Mutating a Minibinder Against a Phage Head-to-Tail Stopper

Our starting design is a 93-residue minibinder against the head-to-tail stopper of an unclassified Caudoviricetes phage. Structures and outcomes here are all computed, and none comes from an assay.

Target: MIETTRKCDGSCGDTSPHDSHLTDAGEAAYSISPALFDSVPVTIAAICWLGGAGAATGVINWILQNGGTATWEEGHVVPVPETVSKDSLLNTPIYETEGLYIQTLEGRMKASPGDWIIRGTEGEFYPCKPSVFERKYKNHVPQEIKEKS

Starting binder: GIRYVIVDVDVDVDRRTVTVTLRNVDDPNAPDRTFYREFRSPERAENMAEEMRELRGIQVEAVPDPDDPDTIIAYYRTPDGKVGRIPIPLRPR

Co-folded model of the target and the binder:
Amino acid sequence: MIETTRKCDGSCGDTSPHDSHLTDAGEAAYSISPALFDSVPVTIAAICWLGGAGAATGVINWILQNGGTATWEEGHVVPVPETVSKDSLLNTPIYETEGLYIQTLEGRMKASPGDWIIRGTEGEFYPCKPSVFERKYKNHVPQEIKEKS
Amino acid sequence: GIRYVIVDVDVDVDRRTVTVTLRNVDDPNAPDRTFYREFRSPERAENMAEEMRELRGIQVEAVPDPDDPDTIIAYYRTPDGKVGRIPIPLRPR
Repeated sequence: MIETTRKCDGSCGDTSPHDSHLTDAGEAAYSISPALFDSVPVTIAAICWLGGAGAATGVINWILQNGGTATWEEGHVVPVPETVSKDSLLNTPIYETEGLYIQTLEGRMKASPGDWIIRGTEGEFYPCKPSVFERKYKNHVPQEIKEKS
Repeated sequence: GIRYVIVDVDVDVDRRTVTVTLRNVDDPNAPDRTFYREFRSPERAENMAEEMRELRGIQVEAVPDPDDPDTIIAYYRTPDGKVGRIPIPLRPR
């Protein structure tokens, strides 16, 4: 694996004690404590796809115009392979629900109705579950603009 | 194919990994089988974990993916009657 890390590599914390009793000739005991940092907010573009071919066409056009690849597939029956046990409760035809399939850095991934389609900070596209999306993002609407409209 | 139960789904946001643990249903002496996958961001790992969490405790039947030797396909039925499949990578990366 190629490891690219953005981690702080060891220079966090405040080394200056309050009420220091350091001597002029050298250093005395220090206590080290961590410093607090906030991450820089990130703005991304996203569309919630509620399902259906019409909405999917709009999302696919957005993805294609920005260098991504996606297709929509209607719901269909998927045959169960013969290697699945015939007496298995799982040996029934599988109905694959409609999906918006997006080529991502982790491979081709399916978005289901209600999922968000995100354009990441490097311009890549990927699906995101609503529960994950709601924890990480909120609408980017400046407050002063709302007050002036 | 081989029948498993998904017994654990762990996400490590600092490492951006999801680890899934499968227990063989038919052979109590078989060791649990684990696999994990690293993602480019914690968000992507959390997405995968969210999908897999719904399947904890559910029995699956796993067969090799004929188009990708590094992947198995796990077929499952939920208690509410949903039938589906999940590709599961056998190796990280």

The binder's helix 1 lies against target Tyr126 through Tyr137, while the preceding loop meets target Leu105 and Glu106. Strands 4 to 6 contact the target's loops between Val78 and Glu96. Mutations are always in the binder, and the contact partners named are the target's. Each mutant is made from and compared with the baseline, the best design so far.

Problem: Helix residues Arg44 and Glu51 form salt bridges, the first with target Glu106 and Glu124, the second with Lys129. Val83, in strand 6, packs against Ile94. Is predicted binding stronger or weaker with p.Arg44Glu/p.Glu51Asp/p.Val83Ala?

Solution: Weaker. Asp51 keeps its bridge, but Ala83 only grazes Ile94, and Glu44 puts negative charge beside Glu106. Repulsion and lost packing probably both contribute.

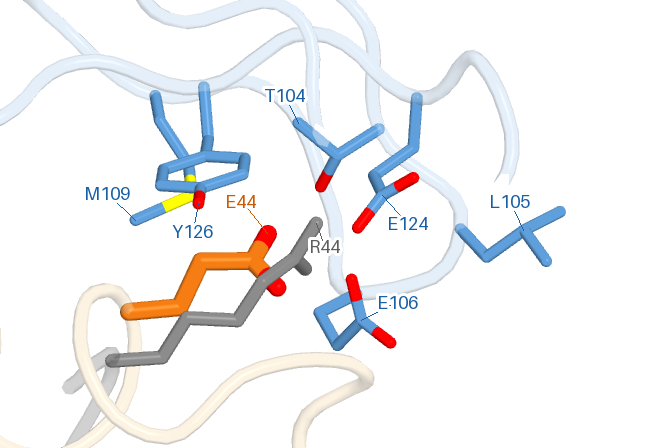
p.Arg44Glu near target Glu106, Glu124 and Tyr126, with the old side chain gray, the new orange and the target blue. The close-ups each come from a single predicted structure, whose polar contacts are dashed; the text goes by what most predictions agree on, which may be fewer bonds.

Problem: Loop residue Phe39 rests on target Glu106, and helix residue Glu43 hydrogen-bonds to Tyr126 and Tyr137. Does p.Phe39Met/p.Glu43Pro sacrifice predicted strength?

Solution: Yes, heavily, and no reliable complex emerges. Proline cannot make those bonds and may distort the helix.

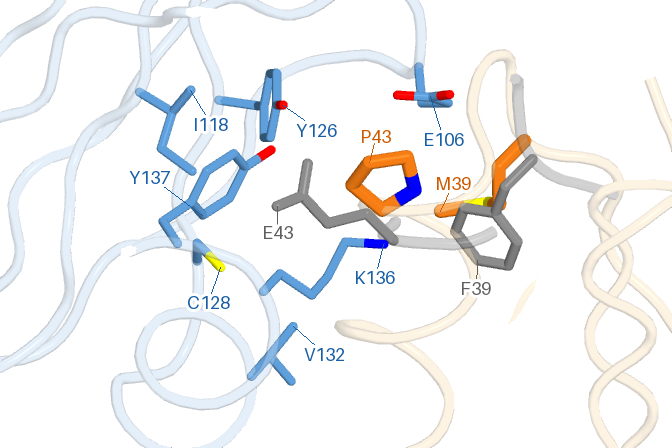
p.Glu43Pro and p.Phe39Met with target Glu106, Tyr126 and Tyr137.

Problem: Asn47, in the helix, bonds to target Lys129's backbone. Arg77, in strand 5, bonds to Thr92 and Leu89's backbone. Can we order p.Asn47His/p.Arg77Lys without worry?

Solution: No, predicted binding drops sharply and the placement is uncertain. These bonds may need geometry that a ring or a lone amine cannot supply.

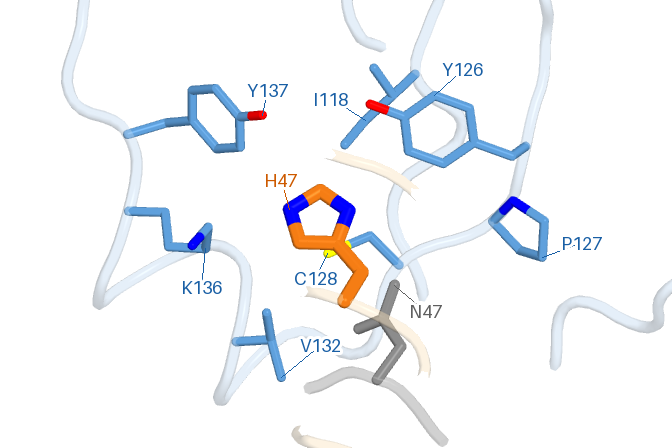
p.Asn47His near target Tyr126, Pro127 and Cys128.

Problem: Besides Phe39 on target Glu106 and Arg77 at Leu89 and Thr92, the binder has strand 4's Val63 against Thr83 and Val84. Does p.Phe39Val/p.Val63Ala/p.Arg77Tyr give the target a stronger partner?

Solution: No, a far weaker one is predicted, without a dependable pose. Two side chains shrink and arginine's bonding group disappears, any of which could matter.

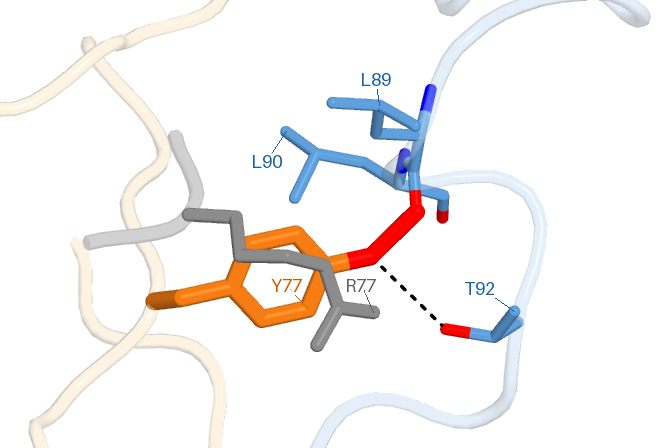
p.Arg77Tyr beside target Leu89, Leu90 and Thr92.

Problem: Phe39 touches target Glu106, helix residue Glu50 bonds to Ser131 beside Lys129, and strand 6's Arg85 pairs with Glu96. Which way does binding move with p.Phe39Arg/p.Glu50Tyr/p.Arg85Gly?

Solution: Steeply downward in the prediction, with no trustworthy arrangement. Glycine cannot form the salt bridge and may loosen the strand, though the other mutations could share the blame.

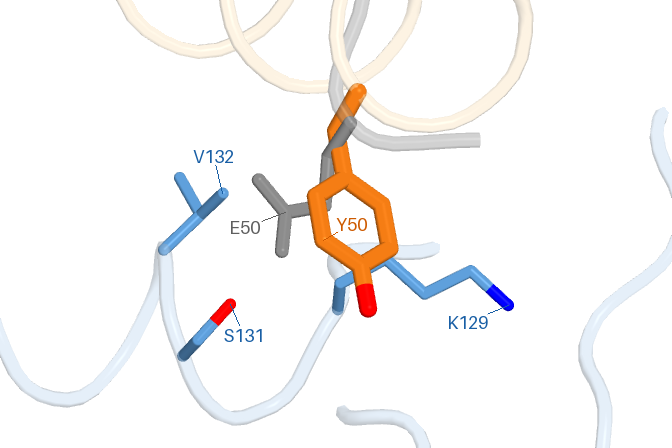
p.Glu50Tyr near target Lys129, Ser131 and Val132.

Problem: Glu50 lies against target Lys129, and strand 4's Glu61 hydrogen-bonds to Ser85 and Ser88. How does p.Glu50Lys/p.Glu61Val alter the interaction?

Solution: The computed interaction is greatly diminished and the pose unresolved. Plausibly, lysine repels Lys129 while valine leaves the serines unpartnered.

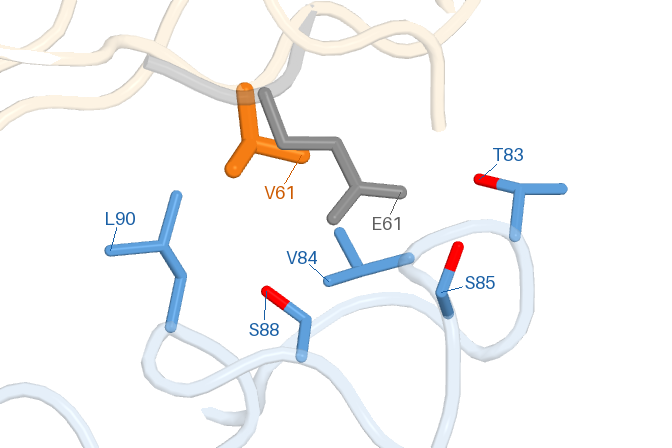
p.Glu61Val laid onto the baseline pose, near target Ser85 and Ser88.

Problem: Loop residue Arg40 packs on target Leu105, bonds through its backbone to Glu106 and pairs with Glu122. Val60, in strand 4, has no steady contact. Is p.Arg40Tyr/p.Val60Ile predicted to be stronger or weaker?

Solution: Much stronger, and it becomes the baseline. Tyr40 gives up the salt bridge, keeps the backbone bond and covers both Leu105 and Glu106, while Ile60 stays off the interface. Binder Val83 gains a backbone bond with target Tyr95. The ring may suit this partly nonpolar patch.

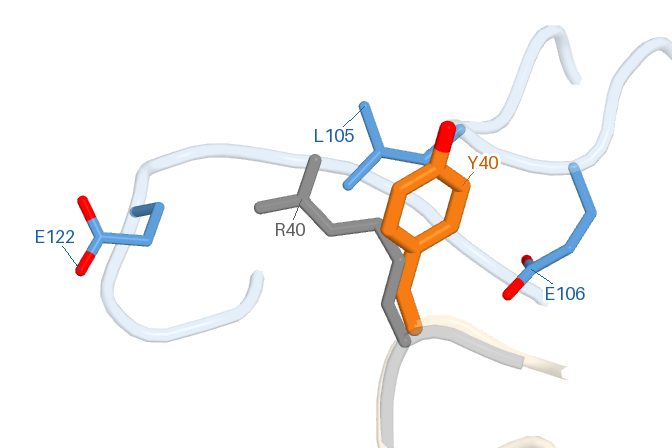
p.Arg40Tyr with target Leu105, Glu106 and Glu122.

Problem: Tyr40 covers target Leu105 and Glu106, Glu50 touches Lys129, Ser131 and Val132, and Val83 packs against Leu89, Thr92 and Ile94. Does p.Tyr40Leu/p.Glu50Asp/p.Val83Lys sacrifice strength?

Solution: Yes, a large loss is predicted. Leu40 retains tyrosine's contacts, but the shorter Asp50 keeps only Ser131, and Lys83 loses Leu89 and the backbone bond to Tyr95. Poorer packing is a likely cause.

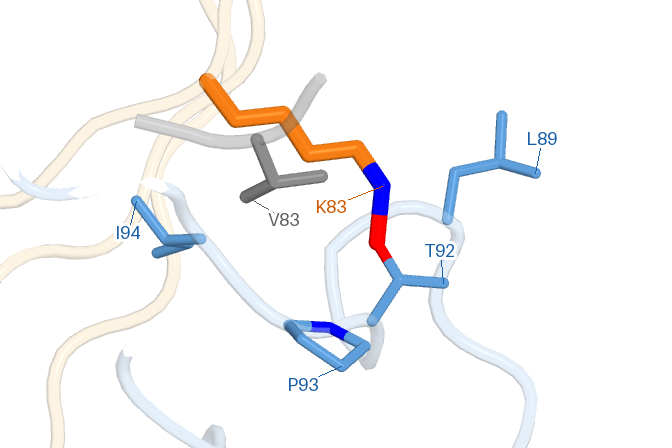
p.Val83Lys among target Leu89, Thr92 and Ile94.

Problem: Strand 3's Arg37 bonds to target Glu106's backbone, Tyr40 packs on that same residue, and strand 5's Tyr76 brushes Leu89. Is p.Arg37Glu/p.Tyr40Arg/p.Tyr76Phe safe to order?

Solution: No, binding is expected to fall a long way. Glu37 and Phe76 make no steady contact, and Arg40 regains Glu122 but lacks the backbone bond. Losing two bonds to Glu106 probably hurts.

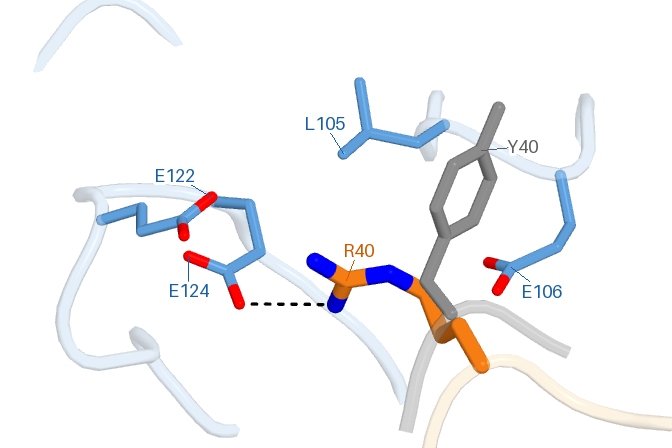
p.Tyr40Arg near target Leu105, Glu106 and Glu122.

Problem: Helix residue Glu54 grazes target Lys129. In strand 6, Gly84 grazes Tyr95 and Ile86 has no lasting contact. Does p.Glu54Arg/p.Gly84Leu/p.Ile86Leu make a stronger partner?

Solution: Yes, the prediction is stronger, and this becomes the baseline. Leu84 packs against target Tyr95 and Thr97, and binder Arg85 gains a backbone bond with Tyr95. Arg54 and Leu86 have no steady contacts, so better strand pairing is a plausible explanation, though no mutation is isolated.

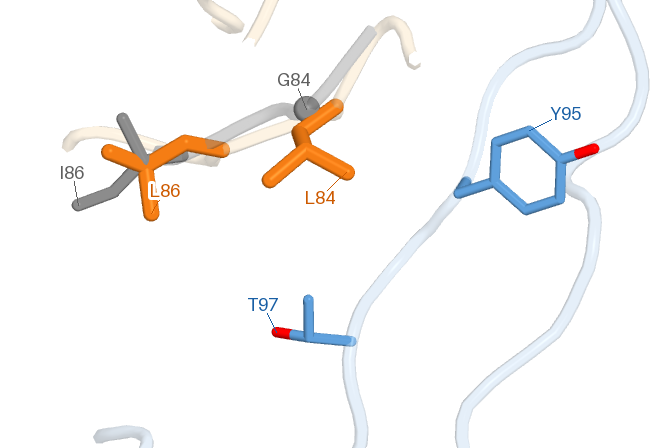
p.Gly84Leu and p.Ile86Leu with target Tyr95 and Thr97.

Problem: Glu50 bonds to target Ser131, while Arg85 touches Val78, Tyr95 and Glu96. In which direction does p.Glu50Leu/p.Arg85Asn take binding?

Solution: Far downward, by prediction, with no credible pose. Leucine's side chain cannot hydrogen-bond and asparagine is short and neutral, so both ends of the interface may suffer.

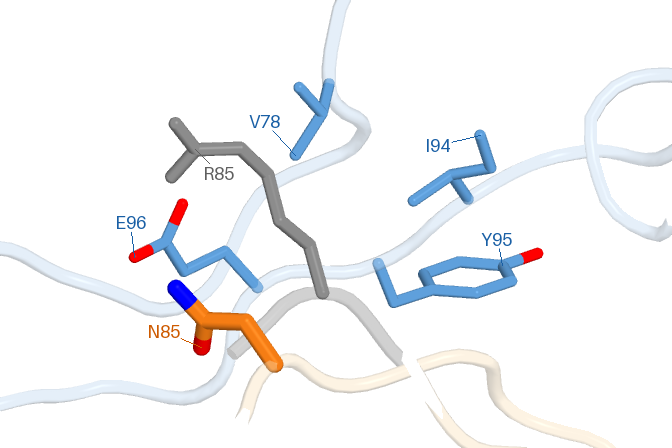
p.Arg85Asn laid onto the baseline pose, near target Val78, Tyr95 and Glu96.

Problem: Neither Phe35 in strand 3 nor Pro42 in the helix steadily touches the target. What does p.Phe35Tyr/p.Pro42Ala do to the interaction?

Solution: The predicted interaction is essentially unaltered, and the baseline stays. Both remain off the interface, presumably explaining the tolerance, although binder Glu46 loses target Val132 and Arg135.

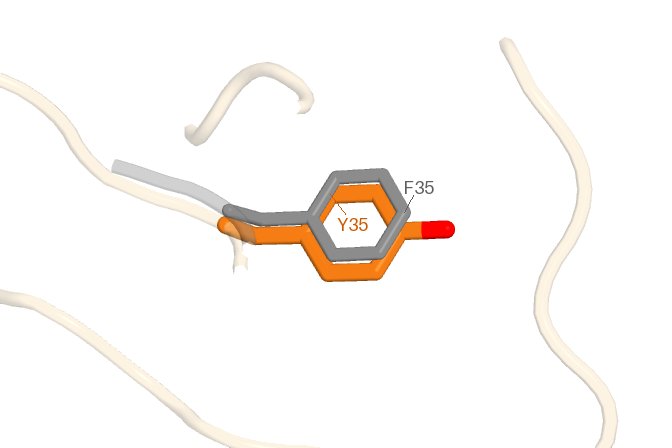
p.Phe35Tyr, with no target residue close enough to draw.

Problem: Glu43 engages target Tyr126, Lys136 and Tyr137. Asn47 bonds to the backbone at Pro127 and Lys129, and Leu84 packs on Tyr95 and Thr97. Is p.Glu43Asp/p.Asn47Val/p.Leu84Glu stronger or weaker?

Solution: Much weaker in the prediction, and the binder shifts. Asp43 only skims the tyrosines, Val47 packs without hydrogen bonds, and Glu84 loses contact. Reach, polarity and packing all seem to suffer.

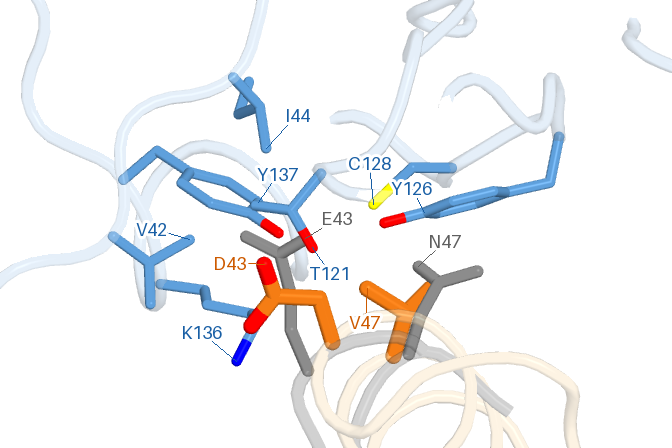
p.Glu43Asp and p.Asn47Val near target Tyr126, Cys128 and Tyr137, with the old binder laid onto the new pose.

Problem: Phe35 and Ile60 are strand residues without steady target contacts. Does p.Phe35Tyr/p.Ile60Val sacrifice strength?

Solution: No, predicted strength is about preserved, and the baseline stays. Neither replacement engages the target. Since restoring Val60 costs little, Tyr40 probably drove the earlier gain.

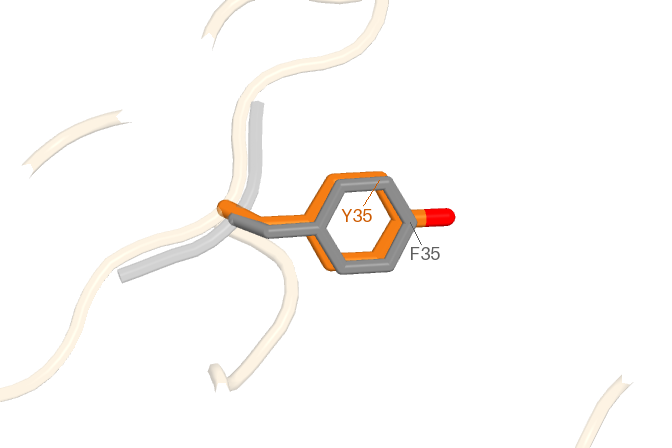
p.Phe35Tyr, shown without any nearby target residue.

Problem: Phe39 meets target Glu106, Asn47 holds the backbone around Cys128, and Arg85 pairs with Glu96. Can we order p.Phe39Leu/p.Asn47Gln/p.Arg85Gln without losing binding?

Solution: No, expect a large drop, with the pose left uncertain. Glutamine may be too long at position 47, and it lacks the charge at position 85.

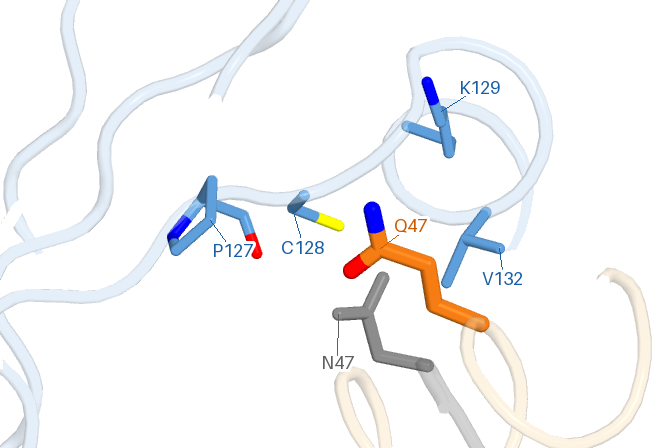
p.Asn47Gln beside target Pro127, Cys128 and Lys129.

Problem: Tyr40 covers target Leu105 and Glu106, Glu61 bonds to Ser88 and Leu89's backbone, and Arg85 pairs with Glu96. Does p.Tyr40Trp/p.Glu61Lys/p.Arg85Leu offer a stronger partner?

Solution: No, a far weaker one is predicted, with no reliable placement. Lysine's charged group cannot accept hydrogen bonds and leucine cannot form a salt bridge, so tryptophan's bulk need not be responsible.

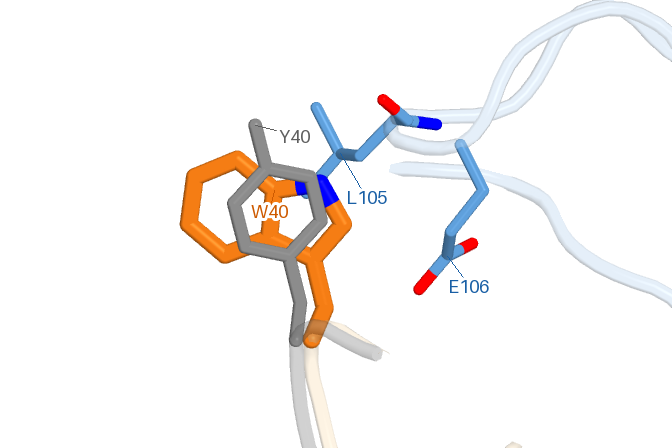
p.Tyr40Trp laid onto the baseline pose, by target Leu105 and Glu106.

The best design is therefore p.Arg40Tyr/p.Glu54Arg/p.Val60Ile/p.Gly84Leu/p.Ile86Leu. It is predicted to bind far better than the start, with a confidently modelled interface.

Final binder: GIRYVIVDVDVDVDRRTVTVTLRNVDDPNAPDRTFYREFYSPERAENMAEEMRRLRGIQIEAVPDPDDPDTIIAYYRTPDGKVLRLPIPLRPR

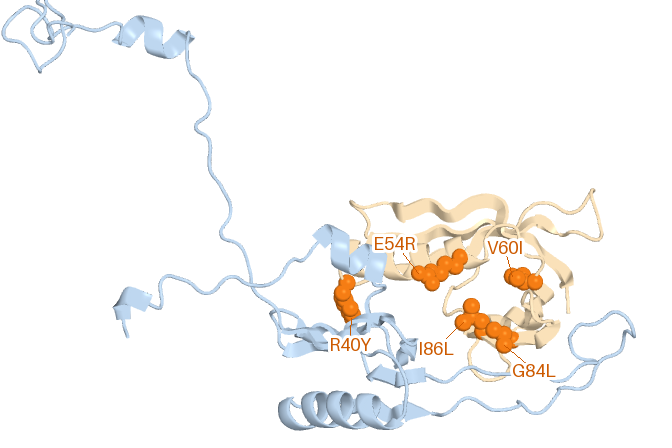
The final complex, target pale blue and binder pale orange, with side chains that differ from the start as orange spheres.

What does this target want? Mutations came in groups, so individual preferences are inferences. Around target Leu105 and Glu106, the predictions favor the binder's aromatic Phe39 and Tyr40, flanked by positive Arg37 and Arg44. Along the helix, they favor long acidic Glu43 for the target's tyrosines, Glu50 near Lys129, and compact, polar Asn47 for the exposed backbone.

In the binder's sheet, they favor Glu61 as a hydrogen-bond acceptor, nonpolar Val83 and Leu84 beside target Ile94 and Tyr95, and positive Arg85 opposite Glu96. Binder positions 35, 42 and 60 tolerate the changes tried. The predictions argue against like charges facing Glu106 or Lys129, shortened glutamates, proline at position 43, and charged side chains at positions 83 and 84.